The target is a terminase from Alphaproteobacteria, possibly a single domain of it.

Target sequence: MTRLSEMPQATQAGILCNDPQFQKFAATKSGFRGGQFTAQAAAEYLRTTCKIKSRRDLNTDTDAQTNFNALQTEFDAWRGKIASQR

Starting nanobody, numbered sequentially along the chain: QVQLQESGGGLVQPGGSLRLSCAASGLTDNTQMMSWYRQAPGKERELVATTFVASGLAQYADSVKGRFTISRDNAKNTVSLQMNSLKPEDTAVYYCNLKRYEGGRFENYWGQGTQVTVSS

Predicted starting complex, target first:
Amino acid sequence: MTRLSEMPQATQAGILCNDPQFQKFAATKSGFRGGQFTAQAAAEYLRTTCKIKSRRDLNTDTDAQTNFNALQTEFDAWRGKIASQR
Amino acid sequence: QVQLQESGGGLVQPGGSLRLSCAASGLTDNTQMMSWYRQAPGKERELVATTFVASGLAQYADSVKGRFTISRDNAKNTVSLQMNSLKPEDTAVYYCNLKRYEGGRFENYWGQGTQVTVSS
Repeated sequence: MTRLSEMPQATQAGILCNDPQFQKFAATKSGFRGGQFTAQAAAEYLRTTCKIKSRRDLNTDTDAQTNFNALQTEFDAWRGKIASQR
Repeated sequence: QVQLQESGGGLVQPGGSLRLSCAASGLTDNTQMMSWYRQAPGKERELVATTFVASGLAQYADSVKGRFTISRDNAKNTVSLQMNSLKPEDTAVYYCNLKRYEGGRFENYWGQGTQVTVSS
């Protein structure tokens, strides 16, 4: 089984868009308090945040890769804050 | 520079309808979302509806799902909120909002607001 971080970034993005935690993160960053995006809305959030039209662009566009890395860092921090607030 | 101007507010009876419009100027390629927020007296401003500029995909607050529809007319650079089956709890100042991604951060731009009052 391949670890997520070893997959192409386009594959990682697809997995994130179906992750309920990422869907909540995207909704929260968009101003929906306590809400959750659908997978389709999370995918749109990811594409516009990374400035791409297709997730496959993450495999070749270095600026998009930088934006995706920043997005993942923000998501990881958000998840850590929720866990530490217990 | 981004400028937003709302219109279409007014007084309406419960069960009635209103259509809000937001005229936007100064839009850029990095505009991500356009949204409607509302704020009732003594309450926090809350997101009502948002649409992604690139695809037109919409998301709604649970309290308005099935009653409100956000739409965008790219040719006129307007975003609209069709509000049906209005209730007294929908009474608020409604604000147009634009979010864009700039320099690694999300920037928010706001209109001045338009009053919607739902009362007998």

All structures here are computed, and every change in binding reflects a model's judgment of the interface rather than a measurement.

The first mutant, Ser55His/Leu57Lys, is predicted to bind more loosely than the baseline, the best design so far and for now the starting nanobody. In the binder's CDR2, Ser55 hydrogen-bonds to target Glu44, and Leu57 rests against target Gln40 and Ala41. The mutant cannot be placed reliably, so its contacts are unknown, but a bulky ring and a long charged side chain may fit poorly against this helix.

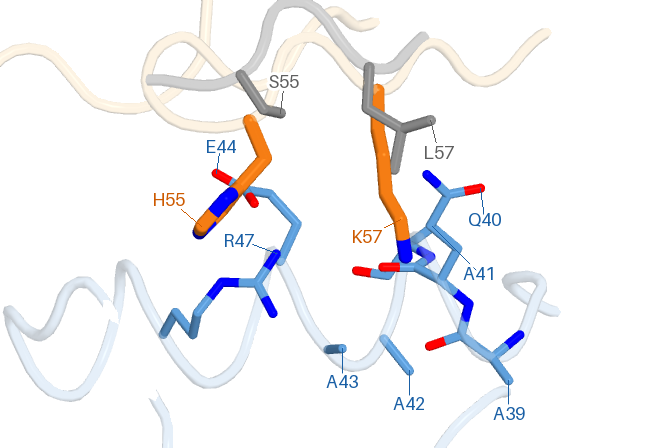
Ser55His/Leu57Lys overlaid on the earlier pose near target Gln40, Ala41 and Glu44, with old side chains gray, new ones orange and target residues blue. Throughout, dashed lines are the polar contacts of just the one model drawn; a bond that most other predictions lack is treated as absent in the text.

For the binder carrying Gln32Leu/Ala54Ser, predicted association is strongly favored over the baseline. In CDR1, Gln32 hydrogen-bonds to target Thr48 and Thr49, whereas Leu32 lies against target Glu44, Tyr45 and Thr48. Ser54 in CDR2 only grazes target Glu44, much as alanine did, and a salt bridge from the binder's own Glu44 to target Arg33 disappears. Nonpolar packing along the helix plausibly helps, though neither mutation is isolated. Both enter the baseline.

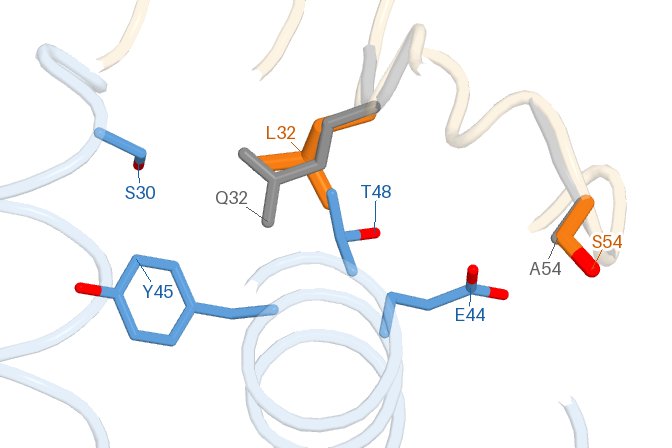
Gln32Leu/Ala54Ser near target Glu44, Tyr45 and Thr48, with the old binder overlaid on the new pose.

The Ser55Thr/Leu57Val change leaves predicted affinity about the same. Thr55 keeps the hydrogen bond to target Glu44 and adds some packing there, while the shorter Val57 touches target Gln40 but no longer Ala41. Small gains and losses may cancel, and the baseline stays.

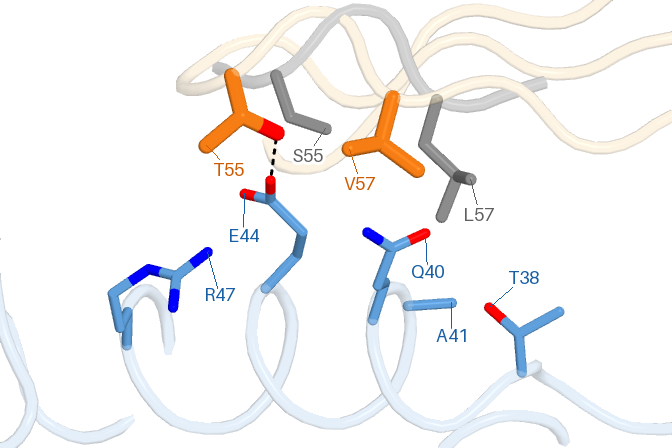
Ser55Thr/Leu57Val beside target Gln40, Ala41 and Glu44.

Against the target, the Met33Ser mutant is predicted to perform better than the baseline. Met33 in CDR1 presses against target Phe32 and Phe37, while serine just brushes Phe32. Yet other contacts appear: binder Ser54 hydrogen-bonds to target Arg47, and in CDR3, Lys99 meets target Phe32 and Phe106 meets target Thr48. Removing bulk seems to let the surrounding loops settle against the target. Ser33 is carried forward.

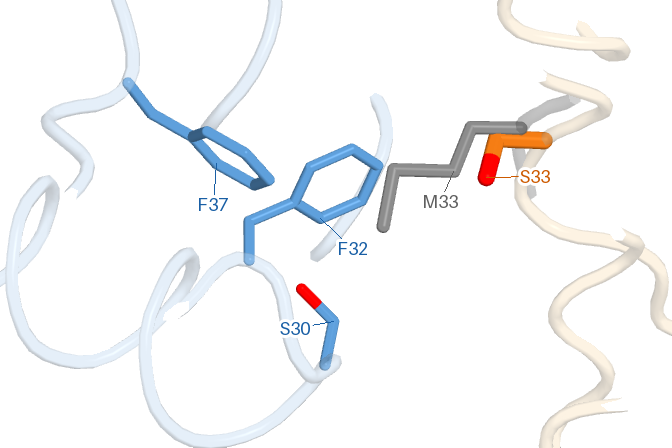
Met33Ser beside target Ser30, Phe32 and Phe37.

Ser54Ala/Ser55Val is expected to bind more loosely than the baseline. Both CDR2 hydroxyls are removed: Ala54 loses the hydrogen bond to target Arg47, and Val55 touches target Glu44 without the hydrogen bonding that serine provided. Valine is shaped like the threonine tolerated earlier, which suggests that these charged target residues need polar partners, although the two mutations cannot be separated.

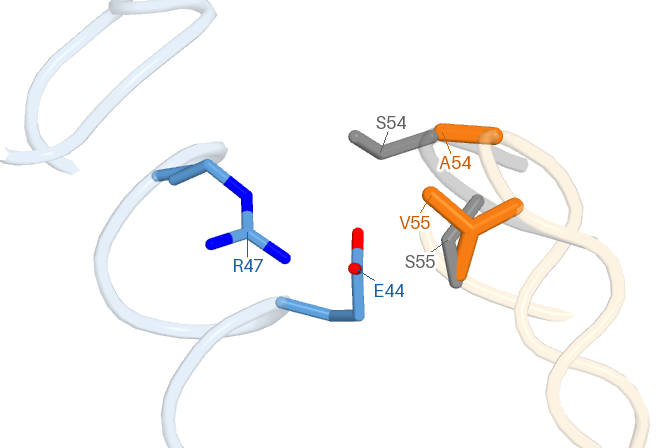
Ser54Ala/Ser55Val beside target Glu44 and Arg47.

With Leu32Tyr/Tyr101Ser, modelled association is strongly disfavored relative to the baseline. Leu32 sits against target Glu44 and Thr48, but tyrosine hardly reaches Thr48. Ser101 in CDR3 still touches target Thr49, as Tyr101 did. The binder shifts, and its Ser54 loses the bond to target Arg47. The aromatic ring may be too large for leucine's place, and shrinking residue 101 may add to the cost.

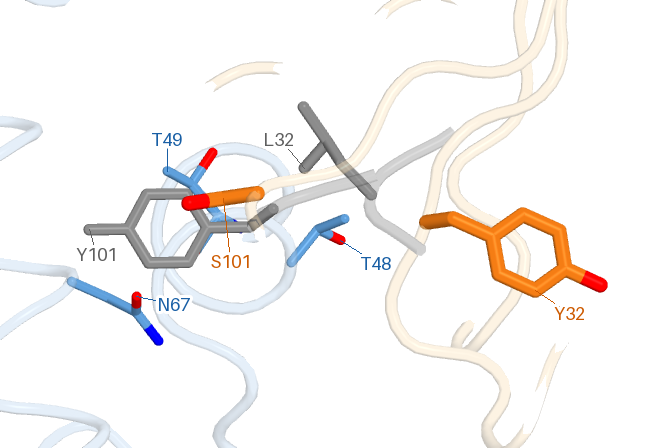
Leu32Tyr/Tyr101Ser near target Thr48 and Thr49, with the old binder overlaid on the new pose.

The Leu32Tyr/Ser54Ala change decreases predicted affinity. Again Tyr32 only skims target Thr48 and the binder moves, while Ala54 gives up target Arg47 and finds no lasting partner. Binder Thr31 gains a hydrogen bond to target Lys51, but Lys99 leaves target Phe32. A second shifted pose with Tyr32 strengthens the suspicion that it fits poorly, without proving it.

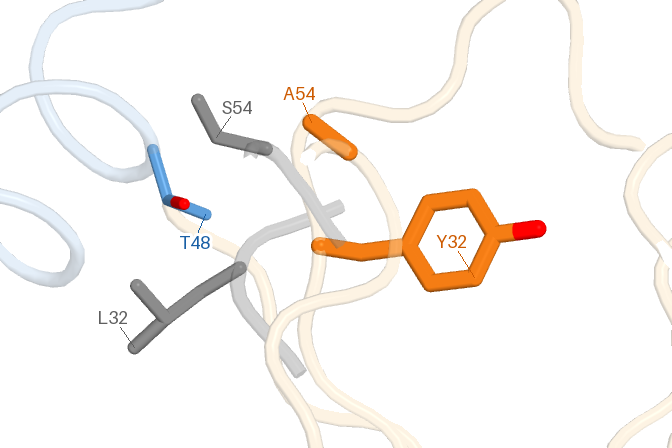
Leu32Tyr/Ser54Ala near target Thr48, with the old binder overlaid on the new pose.

The Gly104Ser mutant performs on par with the baseline in the prediction. Neither residue at this CDR3 position makes sustained contact with the target, so a small side chain here probably has little to gain or disturb. Gly104 stays.

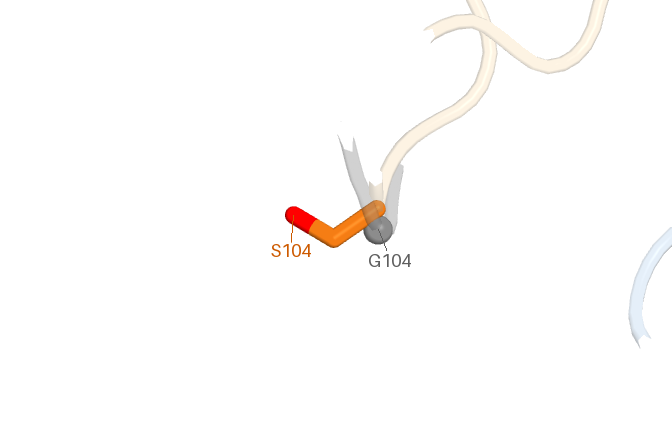
Gly104Ser, with no target residue near enough to draw.

Asn30Ala/Phe52Ser is predicted to bind far more loosely than the baseline. Asn30 in CDR1 lies at the fringe, near target Thr48 and Lys51, whereas Phe52 in CDR2 covers target Phe37, Ala41 and Glu44. The mutant has no dependable placement. Loss of the ring is the likelier cause, since serine cannot cover that largely nonpolar surface.

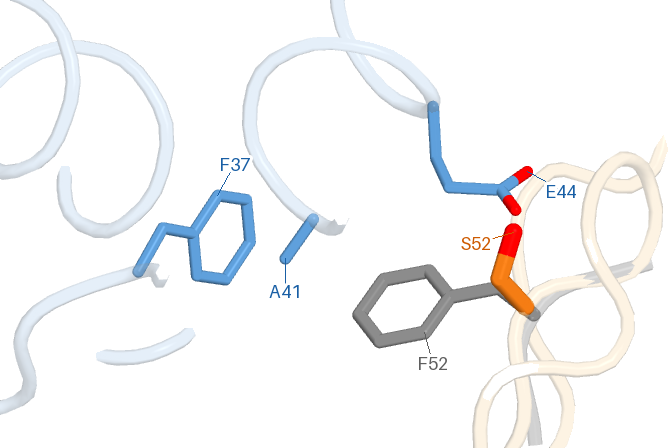
Phe52Ser overlaid on the earlier pose beside target Phe37, Ala41 and Glu44.

For the binder carrying Arg105Ser/Asn108Asp, computed association is level with the baseline. In CDR3, residue 105 has no stable target contact before or after, and Asp108 loses only asparagine's faint touch on target Ser30. Their peripheral location may explain why the shift toward negative charge matters little. Neither mutation is kept.

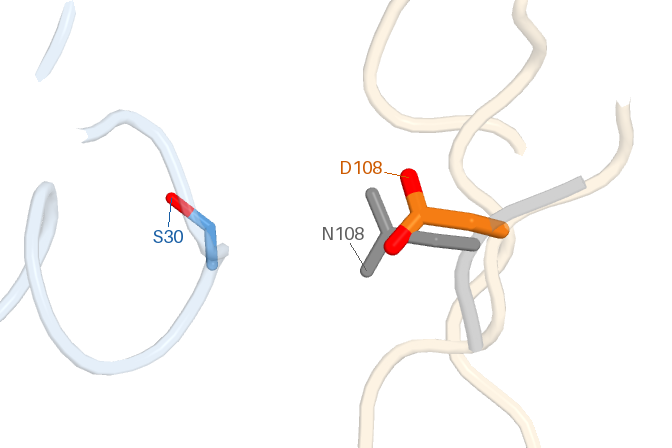
Asn108Asp near target Ser30.

The Thr31Ser change lowers predicted affinity. Thr31 in CDR1 makes only glancing contact with target Thr48, and serine makes none that persists. The contacts do not really explain the decline, though threonine's methyl group might help shape the loop next to binder Leu32.

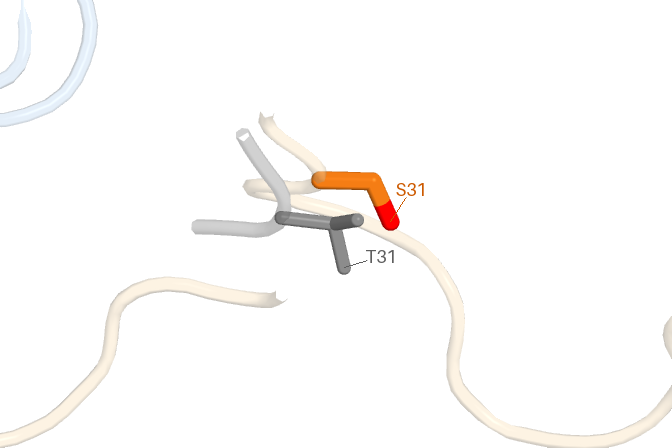
Thr31Ser, with no target residue near enough to draw.

Against the target, Phe52Met/Ser54Thr is expected to perform far worse than the baseline. Met52 keeps target Phe37 and Glu44 but exchanges Ala41 for Phe32. Thr54 lies against target Glu44 and bonds to it through the backbone, in place of serine's bond to Arg47. The binder shifts, pulling its Leu32 off target Glu44. A flexible chain may position CDR2 less well than a flat ring, and threonine's branch may also interfere.

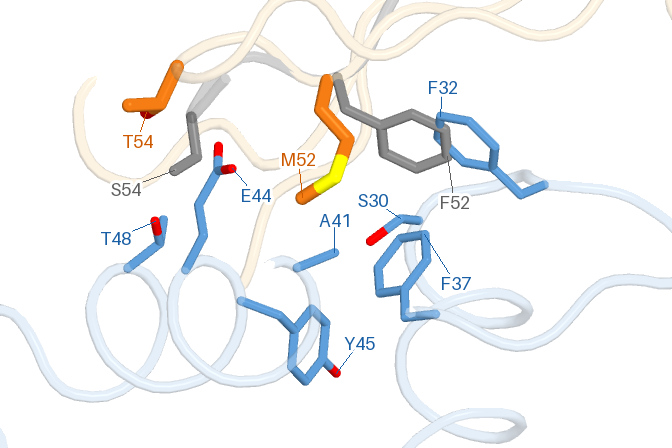
Phe52Met/Ser54Thr near target Phe32, Phe37, Ala41 and Glu44, with the old binder overlaid on the new pose.

Ser33Met/Lys99Tyr is much looser than the baseline in the model. Lys99 hydrogen-bonds to the backbone of target Ser30 and Gly31 and leans on Phe32; tyrosine retains the bond to Gly31 but loses that to Ser30, along with the Phe32 contact. Met33 now occupies space against target Ser30 and Phe32, and binder Ser54 lets go of target Arg47. This fits the earlier cost of methionine, and lysine's slender, amine-tipped chain may also suit this loop better.

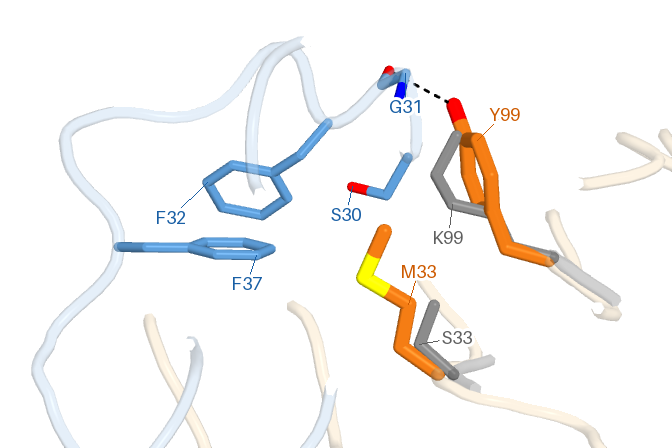
Ser33Met/Lys99Tyr beside target Ser30, Gly31 and Phe32.

With Ser33Ala, predicted association matches the baseline. Alanine, like serine, only brushes target Phe32. The earlier gain at this position therefore seems to come from small size rather than from the hydroxyl. Ser33 remains.

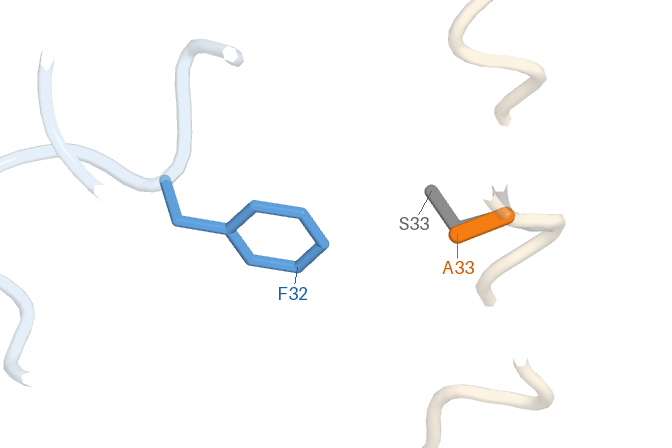
Ser33Ala beside target Phe32.

The Ser33Glu/Phe106Tyr change sharply decreases predicted affinity. In the baseline, Ser33 sits near target Phe32, and Phe106 nestles among target Ser30, Tyr45, Thr48 and Thr49. The model cannot settle on a pose for the mutant. Glutamate brings bulk and charge to a site that seems to prefer small residues, and tyrosine's hydroxyl may lack room; either could be responsible.

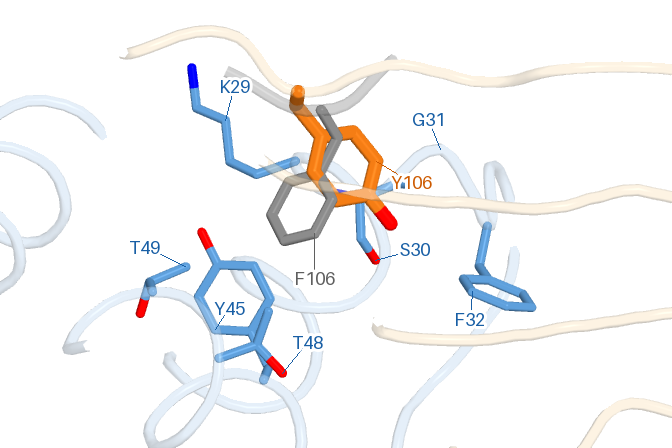
Phe106Tyr overlaid on the earlier pose among target Ser30, Tyr45, Thr48 and Thr49.

The Leu32Pro/Phe52Ile mutant is predicted to perform far worse than the baseline. It replaces the leucine lying on target Glu44 and Thr48 and the ring covering target Phe37, Ala41 and Glu44, and no trustworthy pose emerges. Proline could distort CDR1, while isoleucine, although hydrophobic, lacks phenylalanine's broad face.

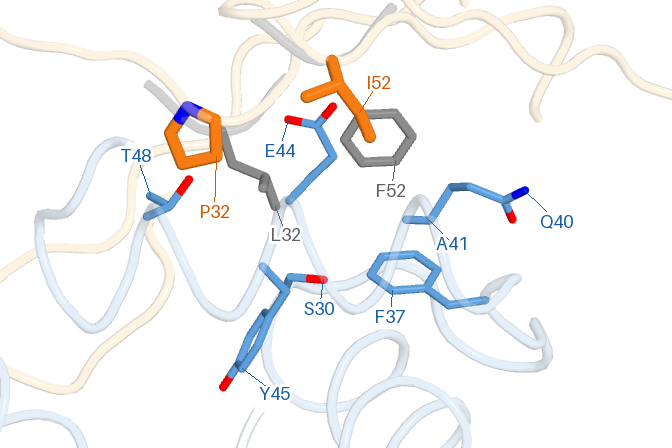
Leu32Pro/Phe52Ile overlaid on the earlier pose near target Phe37, Ala41, Glu44 and Thr48.

Phe52Tyr/Val53Tyr is predicted to bind more tightly than the baseline. Tyr52 keeps a ring against target Ala41 and Glu44 and now meets Phe32 instead of Phe37. Its CDR2 neighbor Tyr53 lightly touches target Glu44, where valine had no lasting contact. Binder Asn108 also gains a hydrogen bond to the backbone of target Ser30, while Leu57 leaves target Ala41. Preserving the aromatic face probably matters, but the gain cannot be assigned to either tyrosine. Both join the baseline.

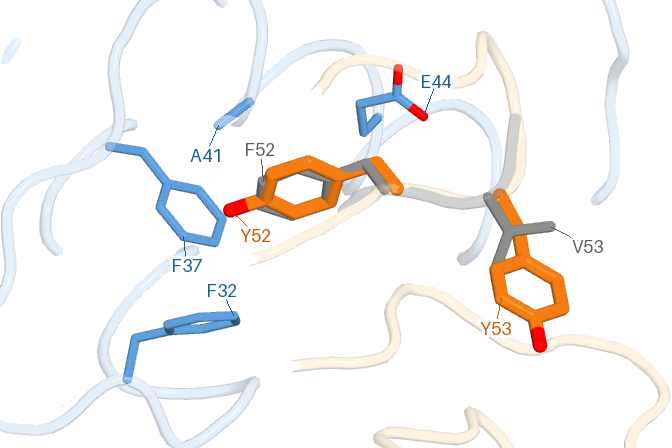
Phe52Tyr/Val53Tyr beside target Phe32, Phe37, Ala41 and Glu44.

For the binder carrying Ser55His/Phe106Thr, modelled association is heavily disfavored. The mutations remove the serine that hydrogen-bonds to target Glu44 and the ring that sits among target Ser30, Tyr45 and Thr49. As with the earlier His55 mutant, the binder has no reliable placement. Histidine may crowd the helix, and threonine is probably too small to fill phenylalanine's place.

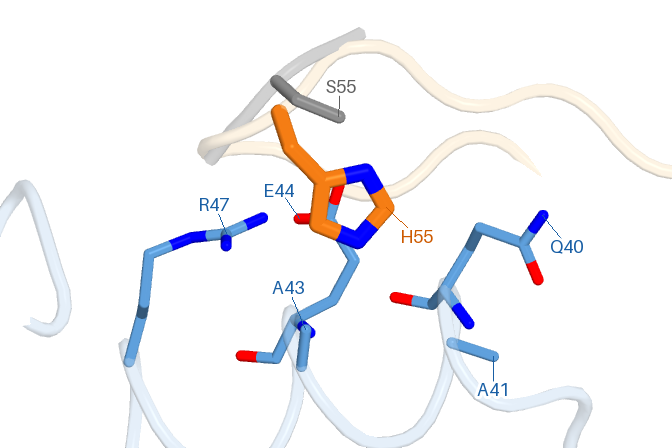
Ser55His overlaid on the earlier pose near target Gln40, Glu44 and Arg47.

The best design overall carries Gln32Leu/Met33Ser/Phe52Tyr/Val53Tyr/Ala54Ser. It has a confidently modelled interface and is predicted to bind far better than the starting nanobody.

Final sequence: QVQLQESGGGLVQPGGSLRLSCAASGLTDNTLSMSWYRQAPGKERELVATTYYSSGLAQYADSVKGRFTISRDNAKNTVSLQMNSLKPEDTAVYYCNLKRYEGGRFENYWGQGTQVTVSS

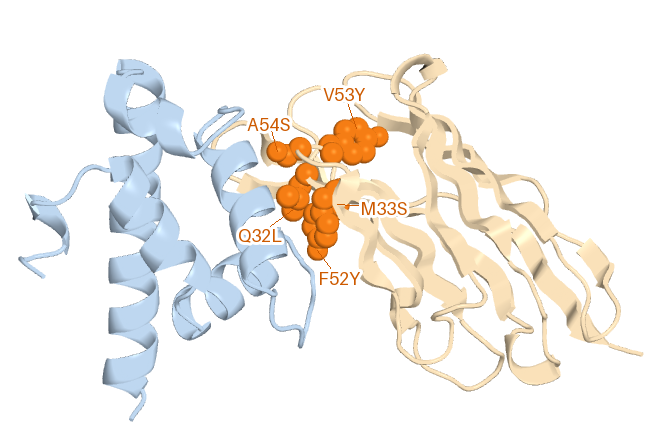
The final complex, with the target pale blue, the binder pale orange and side chains that differ from the start shown as orange spheres.

The predictions favor a binder that grips the target's helical stretch from Gln40 to Thr49 together with the region from Ser30 to Phe32. Packing comes from leucine at binder position 32, against target Glu44 and Thr48; an aromatic ring at 52, against target Phe32, Ala41 and Glu44, best when paired as Tyr52 with Tyr53; and phenylalanine at 106, against target Ser30, Tyr45 and Thr49. Binder Leu47 and Thr50 support target Phe32, while Leu57 and Tyr101 cover target Gln40 and Thr49, respectively.

For polar contacts, the predictions favor small hydroxyl side chains facing target Glu44 and Arg47: serine at binder position 54, and serine or threonine at 55. They also favor lysine at 99 to meet the backbone of target Ser30 and Gly31. Binder position 33 does best as serine or alanine and 31 as threonine, while 104, 105 and 108 tolerate the substitutions tried.

The models argue against bulk at binder position 33, tyrosine or proline at 32, a nonaromatic residue at 52, histidine at 55, stripping the hydroxyls from 54 and 55, and replacing Lys99 or Phe106. Most of these warnings come from paired mutations, so they are less certain than the preference for a small residue at 33.